# Designing a minibinder against a DUF6932 family protein

Our target is a DUF6932 family protein from Liquorilactobacillus.

Target sequence: MLSFDKKGLVNIGNKKVVSKNQFENFFVKNNVGQEKRQHLLRNFYSLWGNDLLLPLKTYVSKIWMDGSFTKKFSKPEDIDVVLLVTPTNKRNEVNLRKQISKLTDLRDGILATTNVHLICIYDYPNIDIKSLSSDFYNSRNATNELYCYYERFFSYDRDGNRKTLIEMSVKGGVIL

Starting binder sequence: MKKNEKKIEETLKKIRKLAKQIQKIKKSINGFGEKDRKKLYKLTDLINKKADAIYKLNELLRSM

The two are predicted to dock like this:
């Protein structure tokens, strides 16, 4: 069960997987600034349906939510969202890297126009690195390092207080 | 051909430059504050650019 601690942070373990409805009910409807928070979340859902994300959204396995949006009594200016992308073969990995590079170039513009801070990183869960070509091995080590950085950064607030990483699952391009 | 060799050299130079920038940024991350998060976003950009450059290098090598 989600709850805020005395500092306004969720601190109920290392990671909590929440549904789309649980996320909205807890962080939007049970918090100050409900109208702004609803607006930010609608902007994210509009972006999720945008043509920019169509080539990659079925390869997103997880979404991590962070920033002031996930604190009690905050007045967030934006919503911090990390999309975890899991390629399934060499061909889609090449295409996904191109799409992520494009989104990386657009990140600041997307933030400026939608207030969604959209970040894409790779997640290679349960994939035997030895079964992949050596050409991709060194690239995957570098991008797997980003997973560790974001997992760590989203486990603390800006002041270094411990908090729970909030995760939503995605299947077939649908946020569960 | 000579055209692909020039592109390979340029891509290698880009990869090496990005690798140096990545190491510098990583050394400068000291906490979880707003400055550190801006560095994390820059690190994200550099790592993704390096990964793309590595894939481009592999494509060029296959076409030789």
């Amino acid at each position: 069960m989600l709850s805020f601690d005395k500092k306004g942070l969720v601190n109920i373990g290392n990671k909590k997987v929440v549904s789309k409805n649980q996320f909205e009910n807890f962080f939007v409807k049970n918090n100050v600034g409900q109208e702004k928070r609803q607006h930010l979340l609608r902007n994210f859902y509009s972006l999720w349906g945008n043509d920019l994300l169509l080539p990659l959204k079925t390869y997103v396995s997880k979404i991590w939510m962070d920033g002031s949006f996930t604190k009690k009594f905050s007045k967030p200016e934006d919503i911090d969202v990390v999309l975890l992308v899991t390629p399934t073969n060499k061909r889609n990995e090449v295409n996904l890297r191109k799409q992520i590079s494009k989104l990386t170039d657009l990140r600041d513009g997307i933030l400026a126009t939608t207030n969604v801070h959209l970040i894409c990183i790779y997640d290679y869960p349960n994939i035997d690195i030895k079964s992949l070509s050596s050409d991709f091995y060194n690239s995957r080590n570098a991008t797997n390092e980003l997973y560790c950085y974001y997992e760590r950064f989203f486990s603390y607030d800006r002041d270094g207080n411990r908090k729970t990483l909030i995760e939503m699952s995605v299947k077939g391009g649908v946020i569960l | 051909m000579k055209k692909n060799e020039k592109k390979i050299e340029e891509t290698l130079k880009k990869i090496r430059k990005l690798a140096k920038q990545i190491q510098k940024i990583k050394k400068s991350i000291n906490g979880f504050g707003e400055k550190d998060r801006k560095k994390l976003y820059k690190l994200t950009d550099l790592i993704n650019k390096k990964a793309d450059a590595i894939y481009k290098l592999n494509e060029l090598l296959r076409s030789m």

All the structures and binding effects we discuss are computed, and none is measured.

## 1. R37→E/Y41→E

We begin on the binder's second helix. R37 forms a salt bridge with the target's D66, hydrogen-bonds to the backbone of F153 and Y156, and rests against F153 and R158. The binder's Y41 lies against the target's H117, I119 and Y150. Both become glutamate.

For this pair, predicted binding to the target is far lower, and we keep the starting design. No reliable bound arrangement emerges. Placing a negative charge near the target's D66 is a plausible cause, but we cannot separate the two changes.

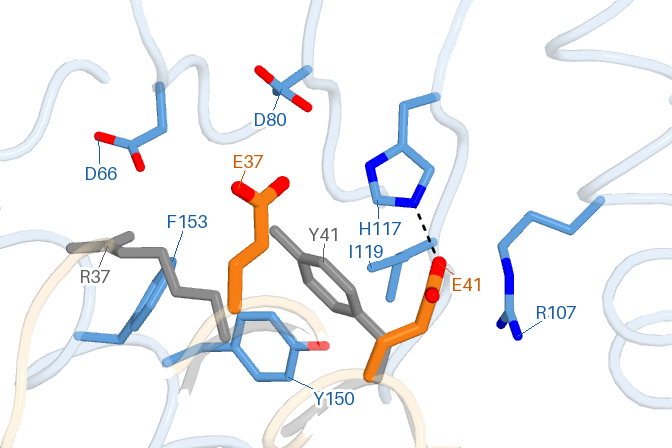
R37→E/Y41→E, with old side chains in gray, new ones in orange, and target residues including D66, H117, I119 and F153 in blue. In every panel, a dashed line is a polar contact in that particular model; the text counts only contacts that most of the models share.

## 2. N48→H/A51→L

Farther along that helix, N48 only grazes a target patch that includes I100, T104 and C120. The binder's A51 scarcely reaches the target's R97, S139 and T143.

As a result of these changes, predicted affinity is gained, and this candidate becomes the current lead. H48 hydrogen-bonds to the target's R97 and the backbone of C120, and presses against R97, I100 and T104. L51 settles against the target's R97, Y122, S139 and T143. The binder's D52 also gains a salt bridge to R97 and a hydrogen bond to S101. The larger side chains probably fill vacant space, though the credit belongs to the pair.

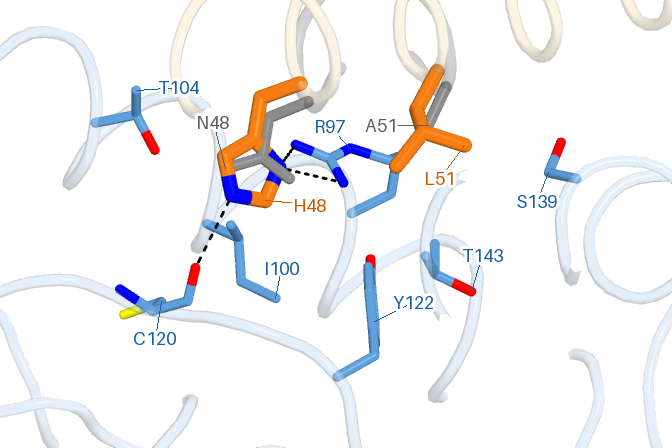
N48→H/A51→L beside the target's R97, I100, T104, C120, Y122, S139 and T143.

## 3. G33→I

Now we move to the loop between the binder's helices, where G33 just brushes the target's R158.

The predicted effect of isoleucine on affinity is detrimental. I33 makes only glancing contacts, and although the binder's E34 gains a backbone hydrogen bond with the target's R158, R37 loses its hold on F153. Glycine may allow a loop shape that a branched residue disturbs.

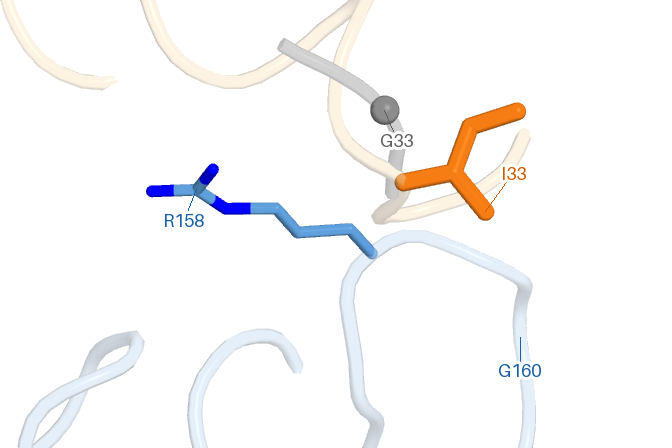
G33→I near the target's R158 and G160.

## 4. L40→F/Y55→K

These changes sit far apart on the second helix. L40 nestles among the target's Y149, Y150 and F153. The binder's Y55 hydrogen-bonds to the target's E93 and lies against E93, V94 and R97.

For this combination, modelled binding is much lower, and the binder finds no convincing placement. Phenylalanine might crowd the aromatic cluster, or lysine might be repelled by the target's R97. This candidate cannot tell us which, if either, matters.

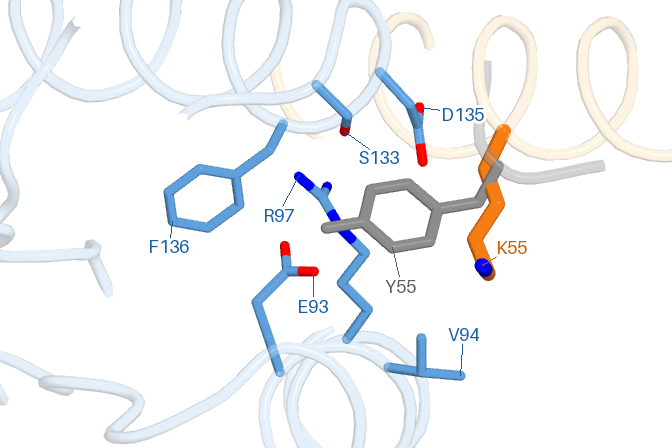
Y55→K with the target's E93, V94 and R97.

## 5. I47→V

Midway along the second helix, I47 touches the target's A142 and L146. Valine shortens it by a carbon.

With this change, predicted affinity is neither gained nor lost, so the current lead keeps isoleucine. V47 reaches the same target residues, which suggests that either branched hydrophobic side chain covers this patch.

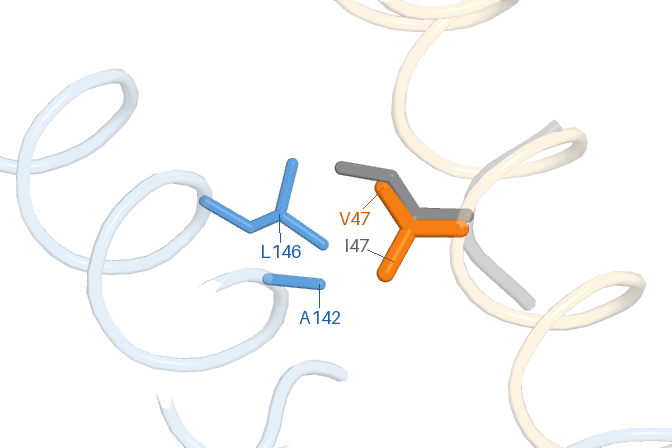
I47→V against the target's A142 and L146.

## 6. R37→L

We return to R37, with its salt bridge to the target's D66 and its hydrogen bonds to the backbone of F153 and Y156. This time it changes alone, to leucine.

The expected effect on affinity is strongly detrimental. L37 still leans on the target's F153, but the polar bonds are gone, as is the salt bridge from the binder's E34 to the target's R158. Hydrophobic contact apparently cannot replace arginine's charged, hydrogen-bonding tip.

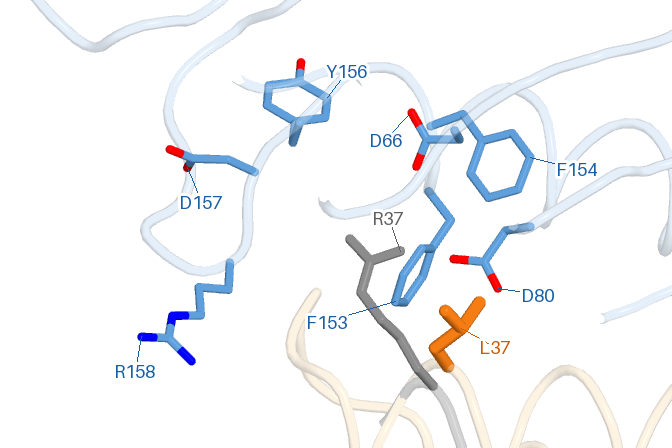
R37→L among the target's D66, F153, Y156 and R158.

## 7. N58→R

Toward the end of the second helix, N58 has only a faint contact with the target's D135.

For arginine here, predicted binding is steady, and the current lead stands. We might imagine a salt bridge to that aspartate, but R58 merely skims the target's N138. An opposite charge nearby does not guarantee a pairing.

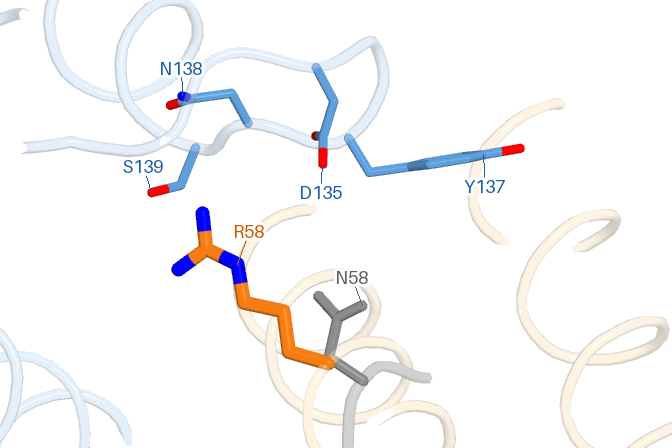
N58→R near the target's D135 and N138.

## 8. I29→W/L40→A

The binder's loop residue I29 rests on the target's Y149 and F153, while its helical L40 contacts those same rings and Y150. One side chain grows and the other shrinks.

As a result, a great deal of predicted affinity is lost, and no dependable complex forms in the model. Alanine could leave a hollow, and tryptophan could be too bulky. We cannot assign the loss to either alone.

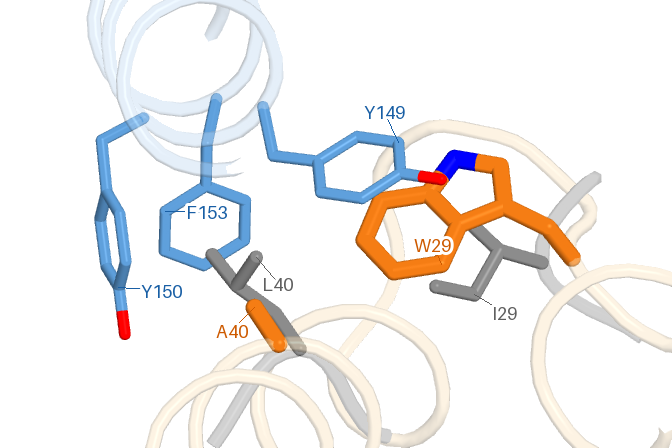
I29→W/L40→A at the target's Y149, Y150 and F153.

## 9. F32→W

Also in the binder's loop, F32 lies against the target's R152, F153 and Y156. Tryptophan offers a larger ring system.

The computed effect on affinity is detrimental. W32 keeps the target's R152 and Y156 and reaches R158 and G160, but it leaves F153. The fit against F153 may be worth more than the added reach.

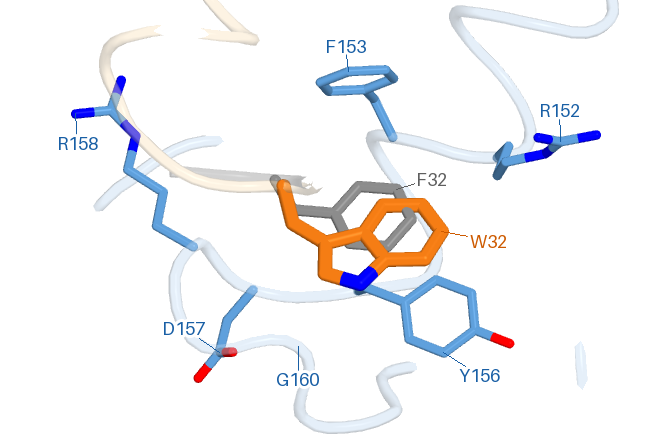
F32→W with the target's R152, F153, Y156, R158 and G160.

## 10. Y55→M

Here Y55, which hydrogen-bonds to the target's E93 and touches V94 and R97, becomes methionine.

For this change, predicted binding holds about level, and the current lead retains tyrosine. M55 gives up the target's E93 but stays against V94 and R97. The hydrogen bond therefore seems dispensable in this setting, perhaps because methionine preserves enough packing.

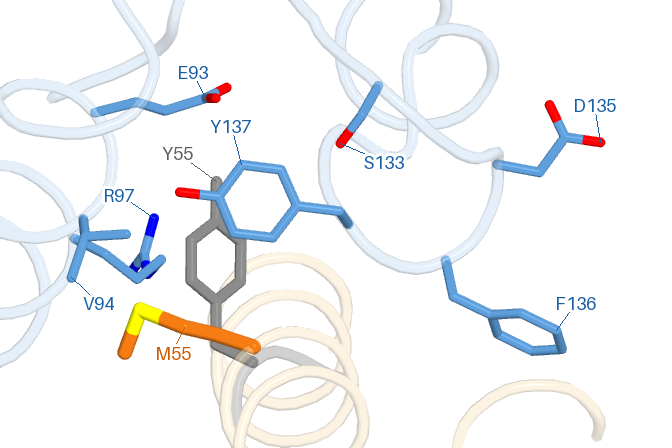
Y55→M beside the target's E93, V94 and R97.

## 11. R37→T

Threonine is small and polar. It replaces the arginine that links the binder to the target's D66 and the backbone of F153 and Y156.

With R37→T, much of the predicted affinity is lost. T37 hardly reaches the target's F153, and the binder's E34 switches its salt bridge from R158 to K71. Glutamate, leucine and threonine all lack a long, positively charged side chain, which is probably what this site requires.

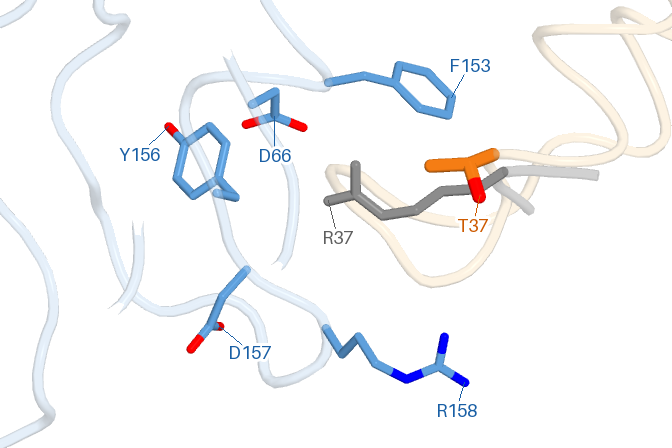
R37→T with the target's D66, F153, Y156 and R158.

## 12. K26→M/F32→N

On the binder's first helix, K26 forms a salt bridge with the target's E145 and touches Y149. It changes together with F32, the loop residue lying on the target's R152, F153 and Y156.

The predicted effect on affinity is severely detrimental. M26 contacts the target's E145 and Y149, and its backbone hydrogen-bonds to Y149, but the salt bridge disappears. N32 only brushes its surroundings. Losing the charge pair, the aromatic packing or both could account for the drop.

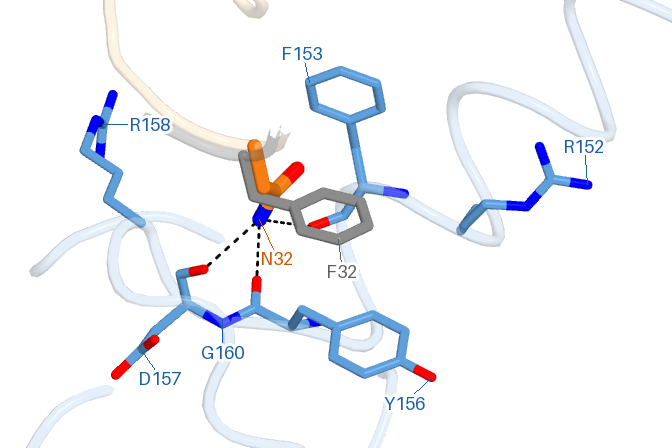
F32→N near the target's R152, F153, Y156, D157 and R158.

## 13. N58→G

We come back to N58 and its marginal contact with the target's D135, now removing the side chain altogether.

For N58→G, predicted binding is higher, and this candidate becomes the current lead. G58 still barely meets the target's D135. Elsewhere, the binder's K26 gains packing against the target's E145, while L51 loses Y122 and Y55 loses V94. These contacts do not explain the gain, and glycine usually makes a helix less stable.

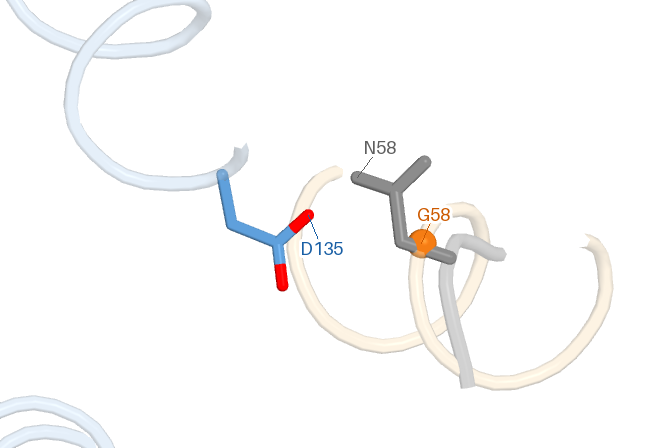
N58→G next to the target's D135.

## 14. K26→R/Y55→M

In the current lead, K26 pairs with the target's E145 and lies against both E145 and Y149. The binder's Y55 hydrogen-bonds to the target's E93 and touches E93, R97 and D135.

As a result of changing both, predicted affinity is lost. R26 keeps the salt bridge without the packing, and M55 rests on the target's V94 and R97. Methionine was tolerated earlier, which casts suspicion on the arginine. But that was before N58→G, so the blame remains uncertain.

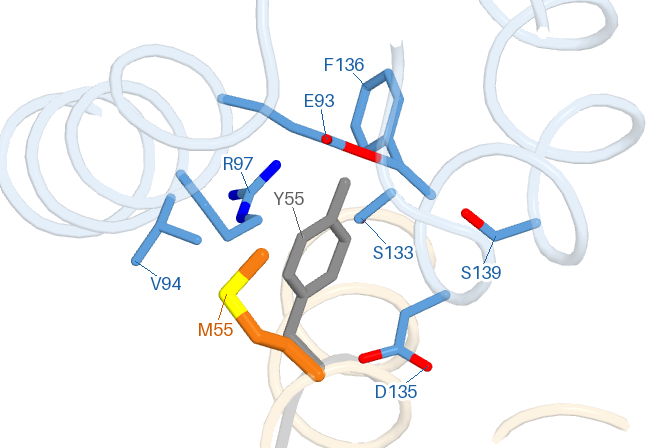
Y55→M with the target's E93, V94, R97 and D135.

## 15. R62→Y

Near the binder's C-terminus, R62 forms a salt bridge with the target's D135.

The modelled effect of tyrosine on affinity is detrimental. Y62 finds no lasting contact, and the binder's Y55 also loses touch with D135. The charge pair probably helps secure this end of the helix.

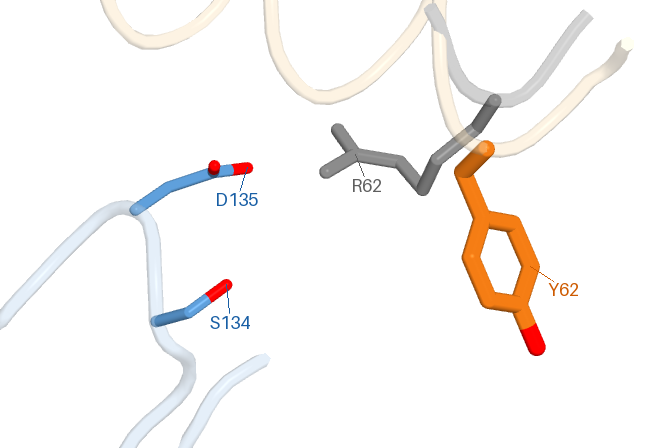
R62→Y near the target's S134 and D135.

## 16. Y41→I

The binder's Y41, on the second helix, covers the target's H117 and I119. It now changes by itself, to isoleucine.

For this change, expected binding is steady, so the current lead stays. I41 keeps the target's H117 and loses I119. An aromatic ring appears unnecessary here, which points toward R37→E in our first candidate, though glutamate at position 41 could also be harmful.

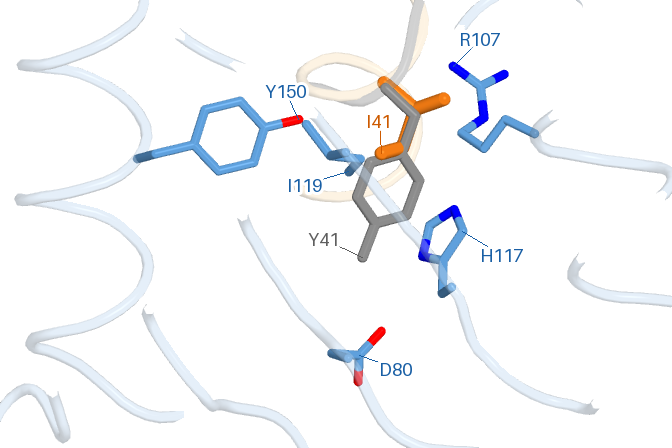
Y41→I beside the target's H117 and I119.

## 17. I54→Y

Late in the second helix, I54 sits against the target's S139.

With tyrosine in its place, predicted affinity is lost. Y54 contacts the target's N138 instead, and the binder's neighboring Y55 slips off D135. The ring may be too large to sit where isoleucine does.

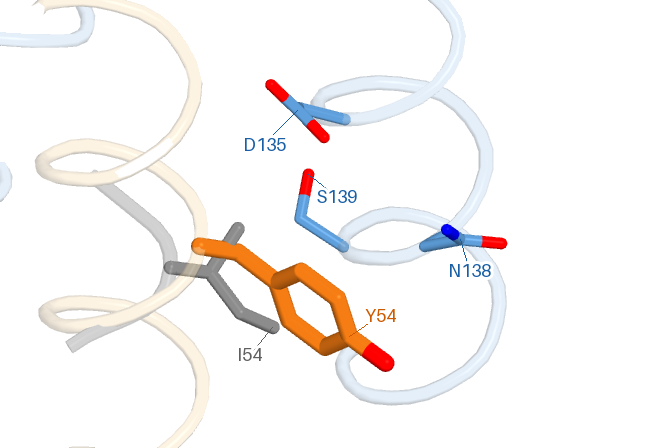
I54→Y with the target's D135, N138 and S139.

## 18. L51→Y/Y55→N

These binder residues lie a helical turn apart. L51 touches the target's R97, S139 and T143, while Y55 hydrogen-bonds to E93 and contacts R97 and D135.

The predicted effect of the pair on affinity is detrimental. Y51 meets the target's R97 and Y122 but leaves S139 and T143. N55 contacts only R97, hydrogen-bonding to it, while the binder's H48 loses its own bond to that arginine. Poorer packing is a plausible reason, though neither change is isolated.

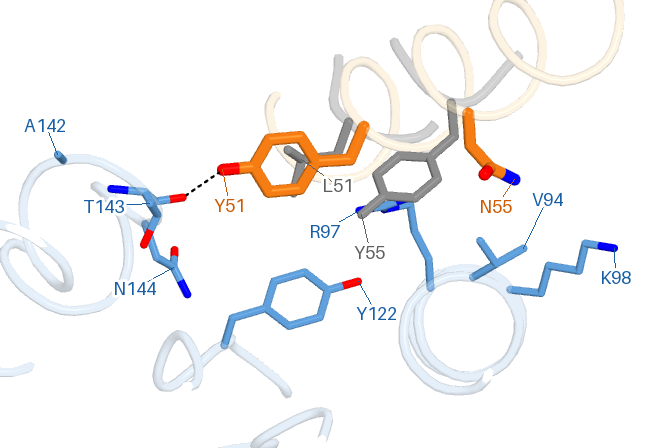
L51→Y/Y55→N among the target's V94, R97, Y122 and T143.

## What this target wants from a binder

The best design is candidate 13, carrying N48→H/A51→L/N58→G. Its predicted binding is far better than that of the starting design, and its interface is modelled with confidence.

Final binder sequence: MKKNEKKIEETLKKIRKLAKQIQKIKKSINGFGEKDRKKLYKLTDLIHKKLDAIYKLGELLRSM

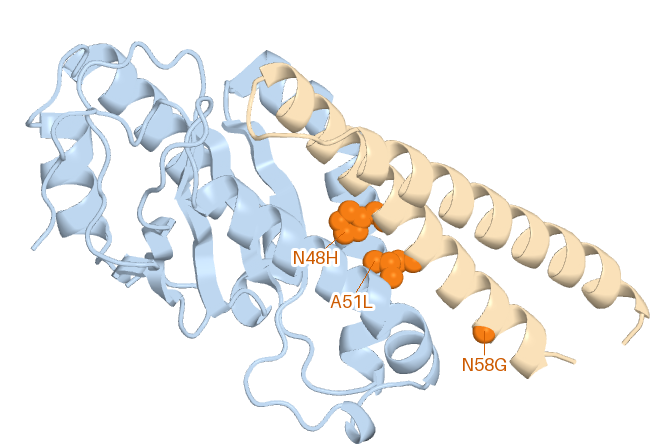
The whole final complex, with the target in pale blue, the binder in pale orange, and side chains that differ from the start as orange spheres.

Most clearly, the predictions favor arginine at binder position 37, reaching the target's D66 and the backbone of F153 and Y156. Beside it, they favor the binder's I29, F32 and L40 covering the target's aromatic cluster of Y149, Y150, F153 and Y156, with glycine at loop position 33. The evidence for I29 and L40 comes only from paired changes.

Farther along, the predictions favor the binder's H48 and L51 together, filling the space around the target's R97, with compact I54 against S139. They prefer glycine at binder position 58, for reasons that remain unclear. Positive charges meet the target's acidic residues: R62 pairs with D135 and, on less direct evidence, K26 is the preferred partner for E145.

Binder positions 41, 47 and 55 are more forgiving, each accepting another hydrophobic residue when changed alone. The predictions advise against removing the charge at binder positions 37 or 62, or adding bulk at 32, 33 or 54. Larger side chains seem to help where there is room to fill and to hurt where they displace an existing fit.